# Reading a minibinder's interface with a Penicillium BHLH protein

The surface this binder covers is formed mainly by two helices of the target, a BHLH domain-containing protein from Penicillium. Methionines and leucines make a hydrophobic strip along them, bordered by glutamines and glutamates. All structures and binding effects here are computed, and only experiments could confirm them.

Target sequence: MRPIAIISDDHLEMLTRIRVRAASRAEARQRIFVQASFVMETLQGIMDQPYPHQLSIATLLQYTEQHMQDLLEEIGGLSVEEQHDSHIATAIWGETGESHED

Starting minibinder, 90 residues: MSPEIEEILAEARGYPFVLDFLEARLRELEAAERERREGGPATPAEKRRRRIRIAFLVLAGVVVSPRPPPDAIGFAKDMVRRIFAALRRL

Backbone model:
């Protein structure tokens, strides 16, 4: 007979906050993907112009490159947060049993 | 397959989740390239656009990954720099 797993109130609150943060990260990733995809489609449109012009495009490319870099930095932050939360959740569920899911 | 694509794929080998995403997309690109080749050889501008599109697919693979390793973001930032450098070559 397996012992009954006990989750403390503190652990339950931690798991709840992790779940809320995961939902927030999912929304941020969707927004970032849409923004990056739109930028890349815009750049493809510029490349399809006859005689692409170096000077008139240079400022747009500078703004667009910086925007993409900022989006990637944000994804990096989300990834670090997710890895931290994943380690915490795994430790909590590992203490309560073999399988914590469903 | 062009030398630029081979270089990009060689760099992506360090990120297996990117390779899995790319494999399906590369099959689609190869099929489209096969059909396009029946219309004649690619111009230099068409080769440049294809290279950029493939580099974007590598970047997209990193963006859609739920758990990219920490160095995958550095890889993606480098790909952005290379894409924009290629775009500046008019």
């Amino acid at each position: 007979m397996r012992p009954i797993a006990i989750i403390s109130d503190d652990h339950l609150e931690m798991l709840t906050r992790i779940r809320v943060r995961a939902a927030s990260r999912a929304e941020a990733r969707q927004r970032i993907f849409v923004q990056a995809s739109f930028v890349m489609e815009t750049l493809q449109g510029i490349m399809d112009q006859p005689y692409p012009h170096q000077l008139s495009i240079a400022t747009l490319l500078q703004y667009t490159e910086q925007h993409m870099q900022d989006l990637l930095e944000e994804i990096g932050g989300l990834s670090v947060e997710e890895q931290h939360d994943s380690h915490i959740a795994t430790a909590i569920w590992g203490e309560t049993g073999e399988s914590h899911e469903d | 397959m062009s030398p630029e694509i081979e270089e990009i794929l060689a760099e992506a080998r360090g990120y297996p989740f990117v390779l899995d995403f790319l494999e399906a997309r590369l099959r689609e690109l190869e099929a489209a390239e096969r059909e396009r080749r029946e219309g004649g050889p690619a111009t230099p501008a068409e080769k440049r656009r294809r290279r950029i599109r493939i580099a974007f697919l590598v970047l997209a693979g990193v963006v859609v990954s739920p758990r990219p390793p920490p160095d995958a973001i550095g890889f993606a930032k480098d790909m952005v720099r290379r894409i924009f450098a290629a775009l500046r070559r008019l």

Initially, the binder's third helix rests on the target's F33, M40, M47 and M68, its fourth runs along the target from L61 to G76, and the loop between them reaches R29, S79 and E82. Each mutant is made from the baseline, the best design so far, and compared with it. Mutations always name binder residues.

## 1. L87→M

L87→M leaves predicted affinity about the same. In the fourth helix, leucine touches the target's M47 and L61, and the longer, flexible methionine also reaches L43 and I46. The extra reach brings no clear benefit, so leucine stays.

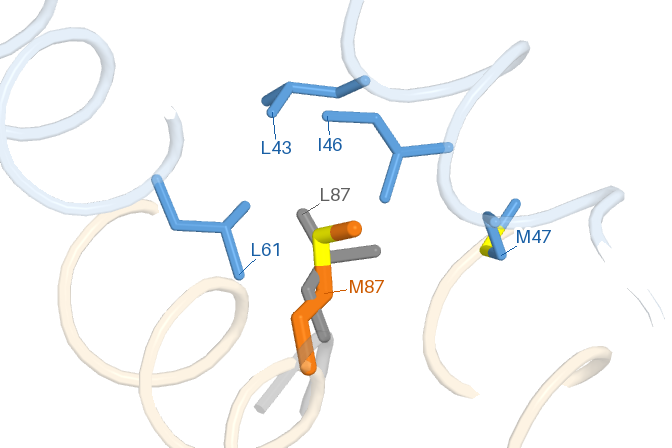
L87→M beside the target's L43, I46, M47 and L61, with the old side chain gray, the new one orange and target residues blue. Each close-up shows one of several predicted models, with close polar atoms joined by dashes; a bond that most other predictions lack is treated as absent in the text.

## 2. I52→V/R88→F

This mutant is predicted to bind worse and is set aside. Binder I52 normally packs against the target's M47, while R88 forms a salt bridge with the target's E65. Valine is shorter and phenylalanine has no charge, so either could be responsible; the mutant's pose is too uncertain to tell.

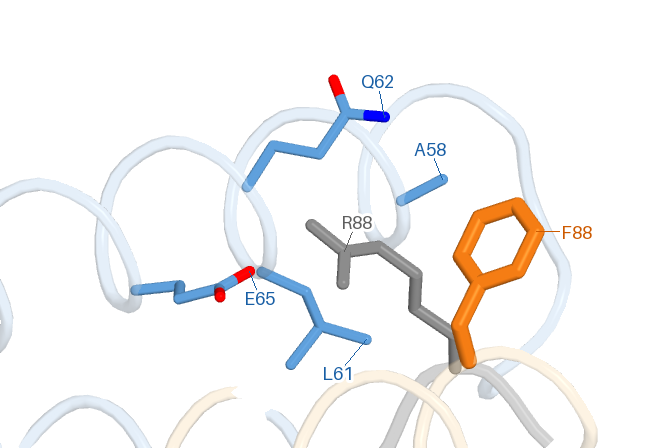
R88→F near the target's L61, Q62 and E65.

## 3. I83→V/L87→I/L90→R

The modelled interaction is essentially unchanged, and so the baseline stands. Position 83 has no consistent target contact with either residue, 90 only grazes the area around the target's P52, and I87 keeps leucine's partners, M47 and L61. Hydrogen bonds from binder R49 and P66 disappear at no evident net cost.

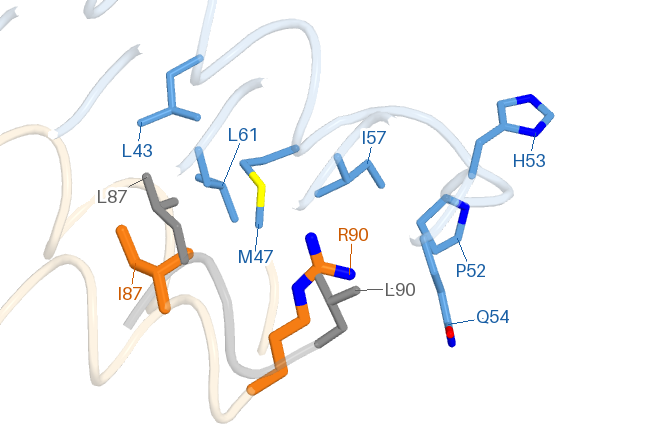
L87→I and L90→R with the target's M47, P52, I57 and L61.

## 4. I73→Y

Predicted affinity is lower with I73→Y, so isoleucine remains. It sits in the fourth helix against the target's I75 and G76, where glycine's lack of a side chain lets a neighbor approach closely. Tyrosine yields no reliable pose, perhaps because its large ring suits that close fit poorly.

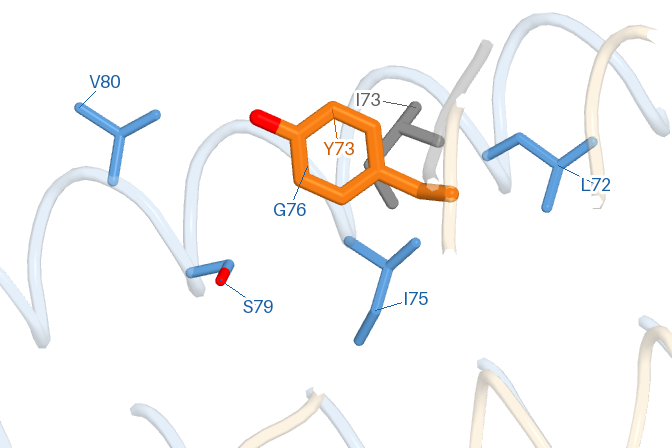
I73→Y beside the target's L72, I75 and G76.

## 5. F84→M/L90→F

The modelled interaction gets weaker, and neither mutation is kept. Binder F84 lies among the target's L43, L61, T64 and E65, whereas L90 is peripheral. Losing the broad, rigid ring at 84 is the likelier cause, though the paired change and an uncertain pose leave that open.

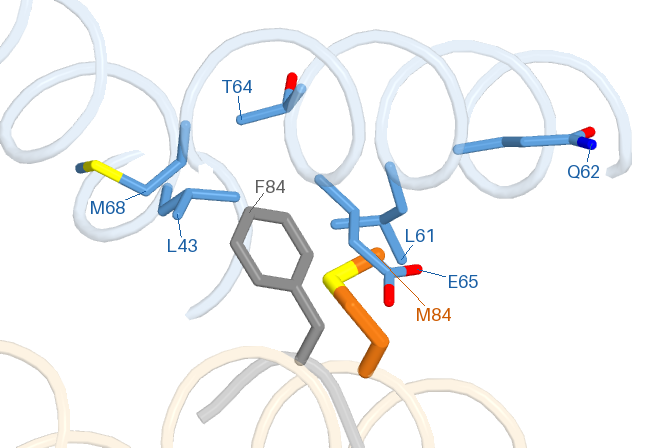
F84→M among the target's L43, L61, T64 and E65.

## 6. R48→D/R81→Q/L87→F

These three mutations give lower predicted affinity and are dropped. Binder R48 has no stable target contact, and R81 merely brushes the target's E65 and Q69. Phenylalanine at 87 might crowd the target's M47 and L61, or removing positive charge might hurt near an acidic surface. No dependable pose separates these explanations.

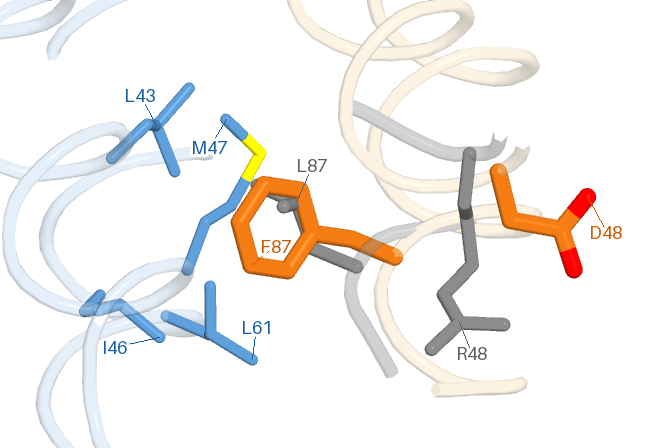
R48→D and L87→F with the target's L43, I46, M47 and L61.

## 7. L59→H

With histidine at 59, the design is predicted to bind worse, and leucine is retained. L59 projects from the third helix onto the target's M68. The mutant cannot be placed reliably, but a polar ring is plausibly a poor partner for methionine's greasy side chain.

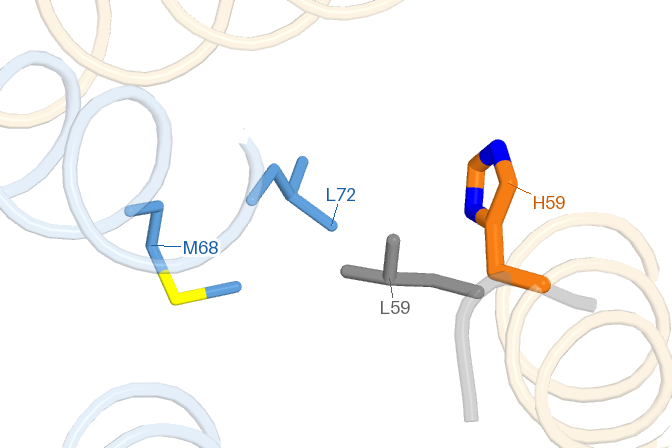
L59→H next to the target's M68 and L72.

## 8. I54→L

Predicted affinity is higher with I54→L, which becomes the baseline. Neither residue at this third-helix position holds a target contact. Nearby, binder R48, I52 and F56 gain packing on the target's M47, L43 and A36, respectively, while the R49 and P66 hydrogen bonds and V80's contact with the target's Q69 go. The effect appears indirect: leucine favors helices more than isoleucine does and may alter how this one sits.

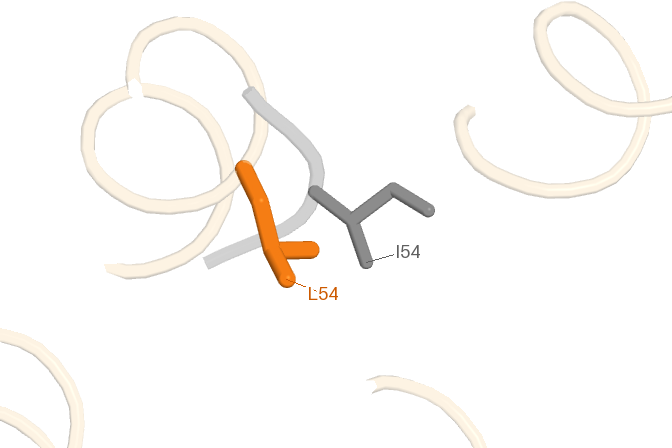
I54→L, with no target residue close enough to be drawn.

## 9. F56→M/V80→T

The modelled interaction gets stronger, and both mutations enter the baseline. In the third helix, F56 covered the target's A36, S37 and M40; M56 lies along M40, L43, Q44 and M47. In the fourth, T80 keeps valine's contact with the target's M68 but trades L72 for Q69.

Binder R53 gains a salt bridge to the target's D48 and R49 regains its hydrogen bond, although some nearby packing is lost. Flexible methionine may follow the hydrophobic strip better, and threonine may suit its polar edge, but neither can be credited alone.

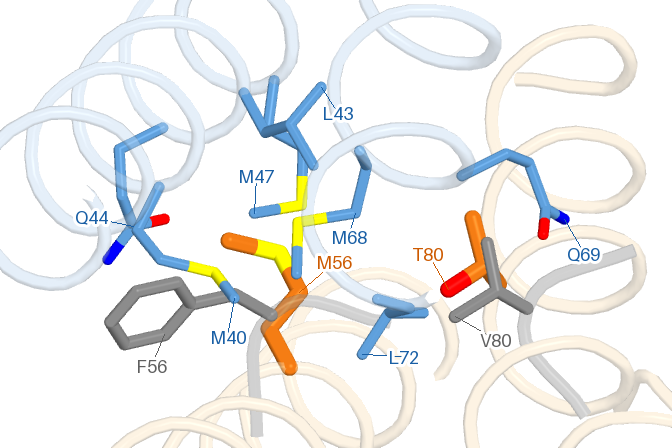
F56→M and V80→T with the target's M40, L43, Q44, M47, M68 and Q69.

## 10. I73→L/K77→N

This pair is predicted to bind far worse and is discarded. L73 still touches the target's I75 but loses G76. Lysine at 77 made a salt bridge with the target's E73 and a backbone hydrogen bond to Q69; the short, neutral asparagine keeps only the packing on L72. Both losses could contribute.

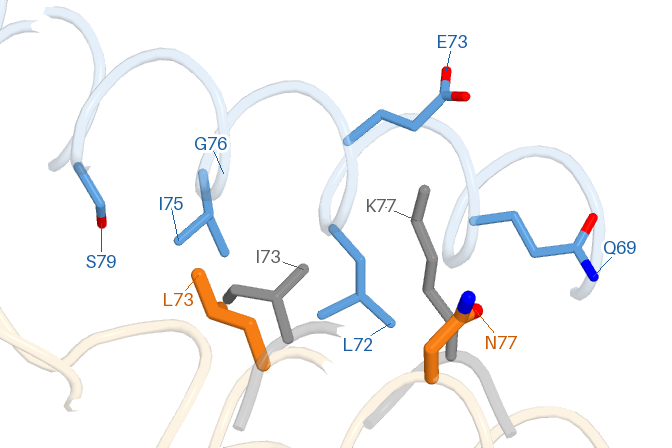
I73→L and K77→N facing the target's Q69, L72, E73, I75 and G76.

## 11. R53→Y/K77→P

Predicted affinity is much lower, so the baseline holds. Binder R53 and K77 pair with the target's D48 and E73, and neither replacement carries a charge. Proline also tends to disrupt a helix, here the fourth. These explanations remain inferences, since no trustworthy pose emerges.

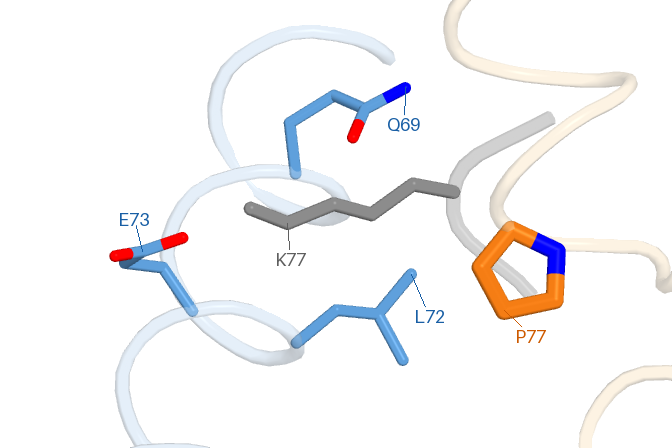
K77→P opposite the target's Q69, L72 and E73.

## 12. A32→V/R51→I/V62→A

The modelled interaction gets much stronger, making this mutant the baseline. Positions 32 and 51, in the second and third helices, have no regular target contact before or after. V62 had none either, and A62 only skims the target's L72 and I75.

The pose shifts, however, and the binder's N-terminal end joins in: S2 and E4 hydrogen-bond to the target's Q44, and I5 packs on M40. Binder R49 loses its hydrogen bond, and R53 its links to the target's M47 and D48. The repositioning may explain the gain, but which mutation drives it is unresolved.

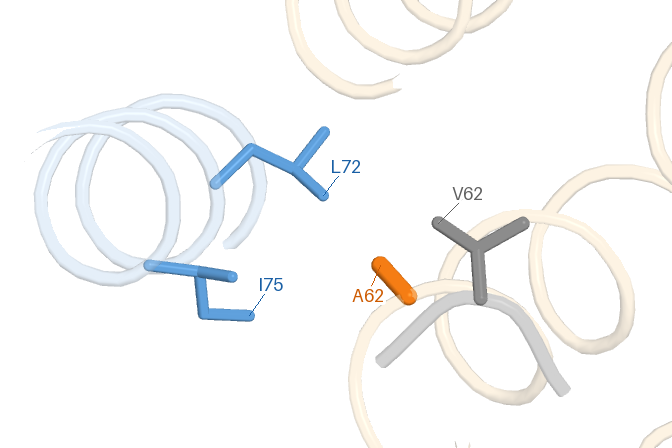
V62→A near the target's L72 and I75.

## 13. T80→D

Aspartate at 80 is predicted to bind far worse than threonine, which stays. T80 nestles against the target's M68 and Q69, a spot that also accepted valine. The mutant's placement is uncertain, but burying a negative charge beside methionine, with the target's E65 nearby, would probably be costly.

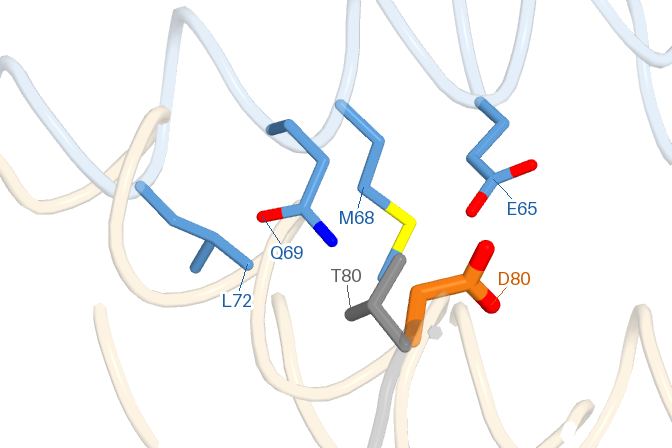
T80→D beside the target's E65, M68 and Q69.

## 14. A55→S/F84→T

Predicted affinity is sharply lower, and the pair is not carried forward. Binder A55 has only glancing contact with the target's L43 and M68, while F84 fills the space by L43, L61, T64 and E65. Small, polar threonine probably cannot fill it, though serine may contribute and the pose is unreliable.

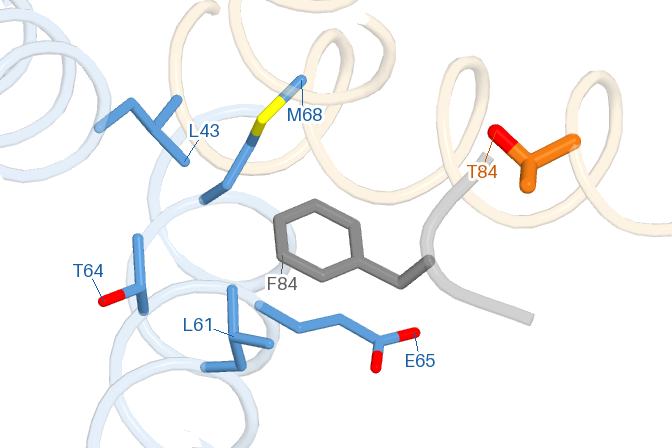
F84→T with the target's L43, L61, T64 and E65.

## 15. V58→F/R67→K/T80→V

The modelled interaction gets much weaker, leaving the baseline in place. F58 loses valine's packing on the target's M68, K67 touches the target's E82 without arginine's salt bridge, and V80 keeps M68 but loses Q69. Binder A55 and F84 pick up contact with M68, apparently without compensating. Valine served at 80 earlier, so suspicion leans toward the other two mutations.

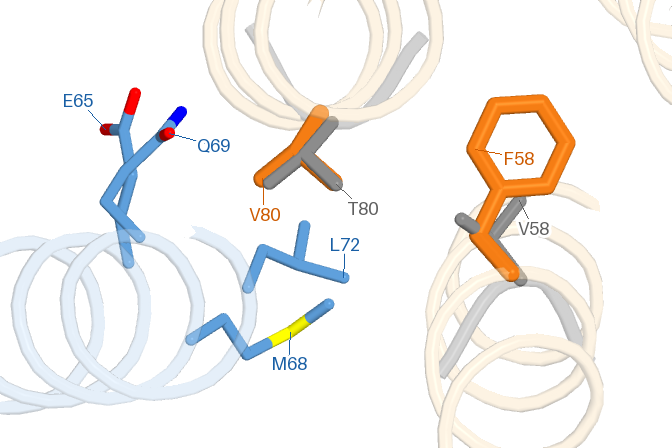
V58→F and T80→V around the target's M68, Q69 and L72.

## 16. I5→M/F84→L

This mutant is predicted to bind much worse and is not adopted. In the first helix, M5 loses isoleucine's hold on the target's M40 and E41, and binder S2's hydrogen bond to Q44 goes too. L84 keeps the target's T64 and E65 but no longer reaches L43 or L61. Hydrophobic packing thins at both sites, so either could matter.

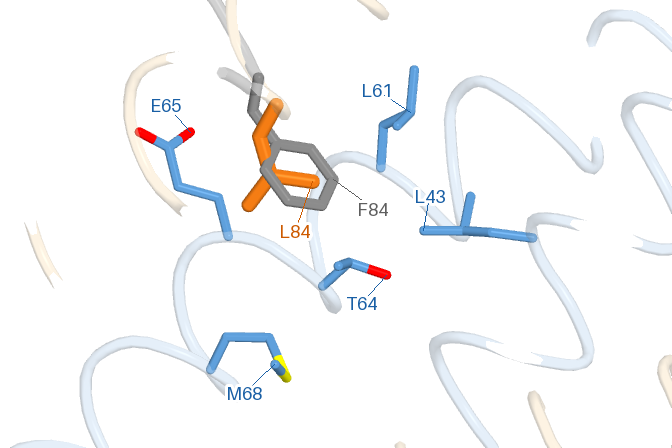
F84→L among the target's L43, L61, T64 and E65.

## What this target wants from a binder

The best design is mutant 12, which carries A32→V/R51→I/I54→L/F56→M/V62→A/V80→T. It has a confidently modelled interface and is predicted to bind far better than the start.

Final sequence: MSPEIEEILAEARGYPFVLDFLEARLRELEAVERERREGGPATPAEKRRRIIRLAMLVLAGAVVSPRPPPDAIGFAKDMTRRIFAALRRL

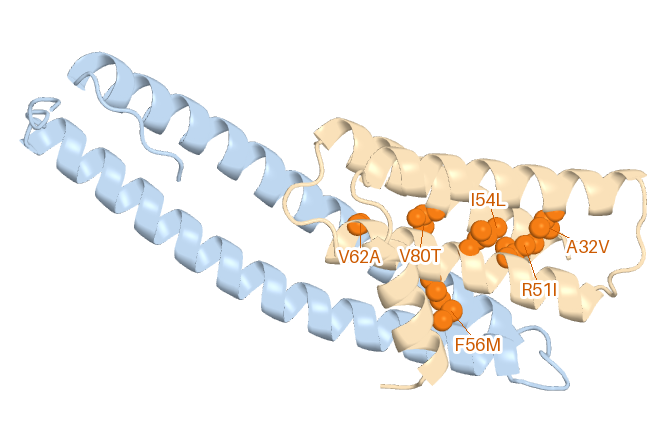
The final complex, with the target pale blue, the binder pale orange and side chains that differ from the start as orange spheres.

The predictions favor hydrophobic side chains over the target's M40, L43, M47, L61 and M68, supplied by binder I5, I52, M56, V58, L59, F84 and L87. Position 84 appears to need its aromatic ring: every mutant replacing it fares worse, though each carries another change. Position 87 accepts leucine, methionine or isoleucine. Compact I73 suits the target's G76, and position 80 favors a small, uncharged residue.

Along the edges, the models favor keeping binder R67, K77 and R88 opposite the target's E82, E73 and E65, with S2 and E4 hydrogen-bonding to Q44. They argue against histidine at 59, tyrosine at 73, aspartate at 80 and, less directly, proline at 77. Positions with little or no target contact also deserve attention, since changing them can reseat the binder and raise predicted affinity.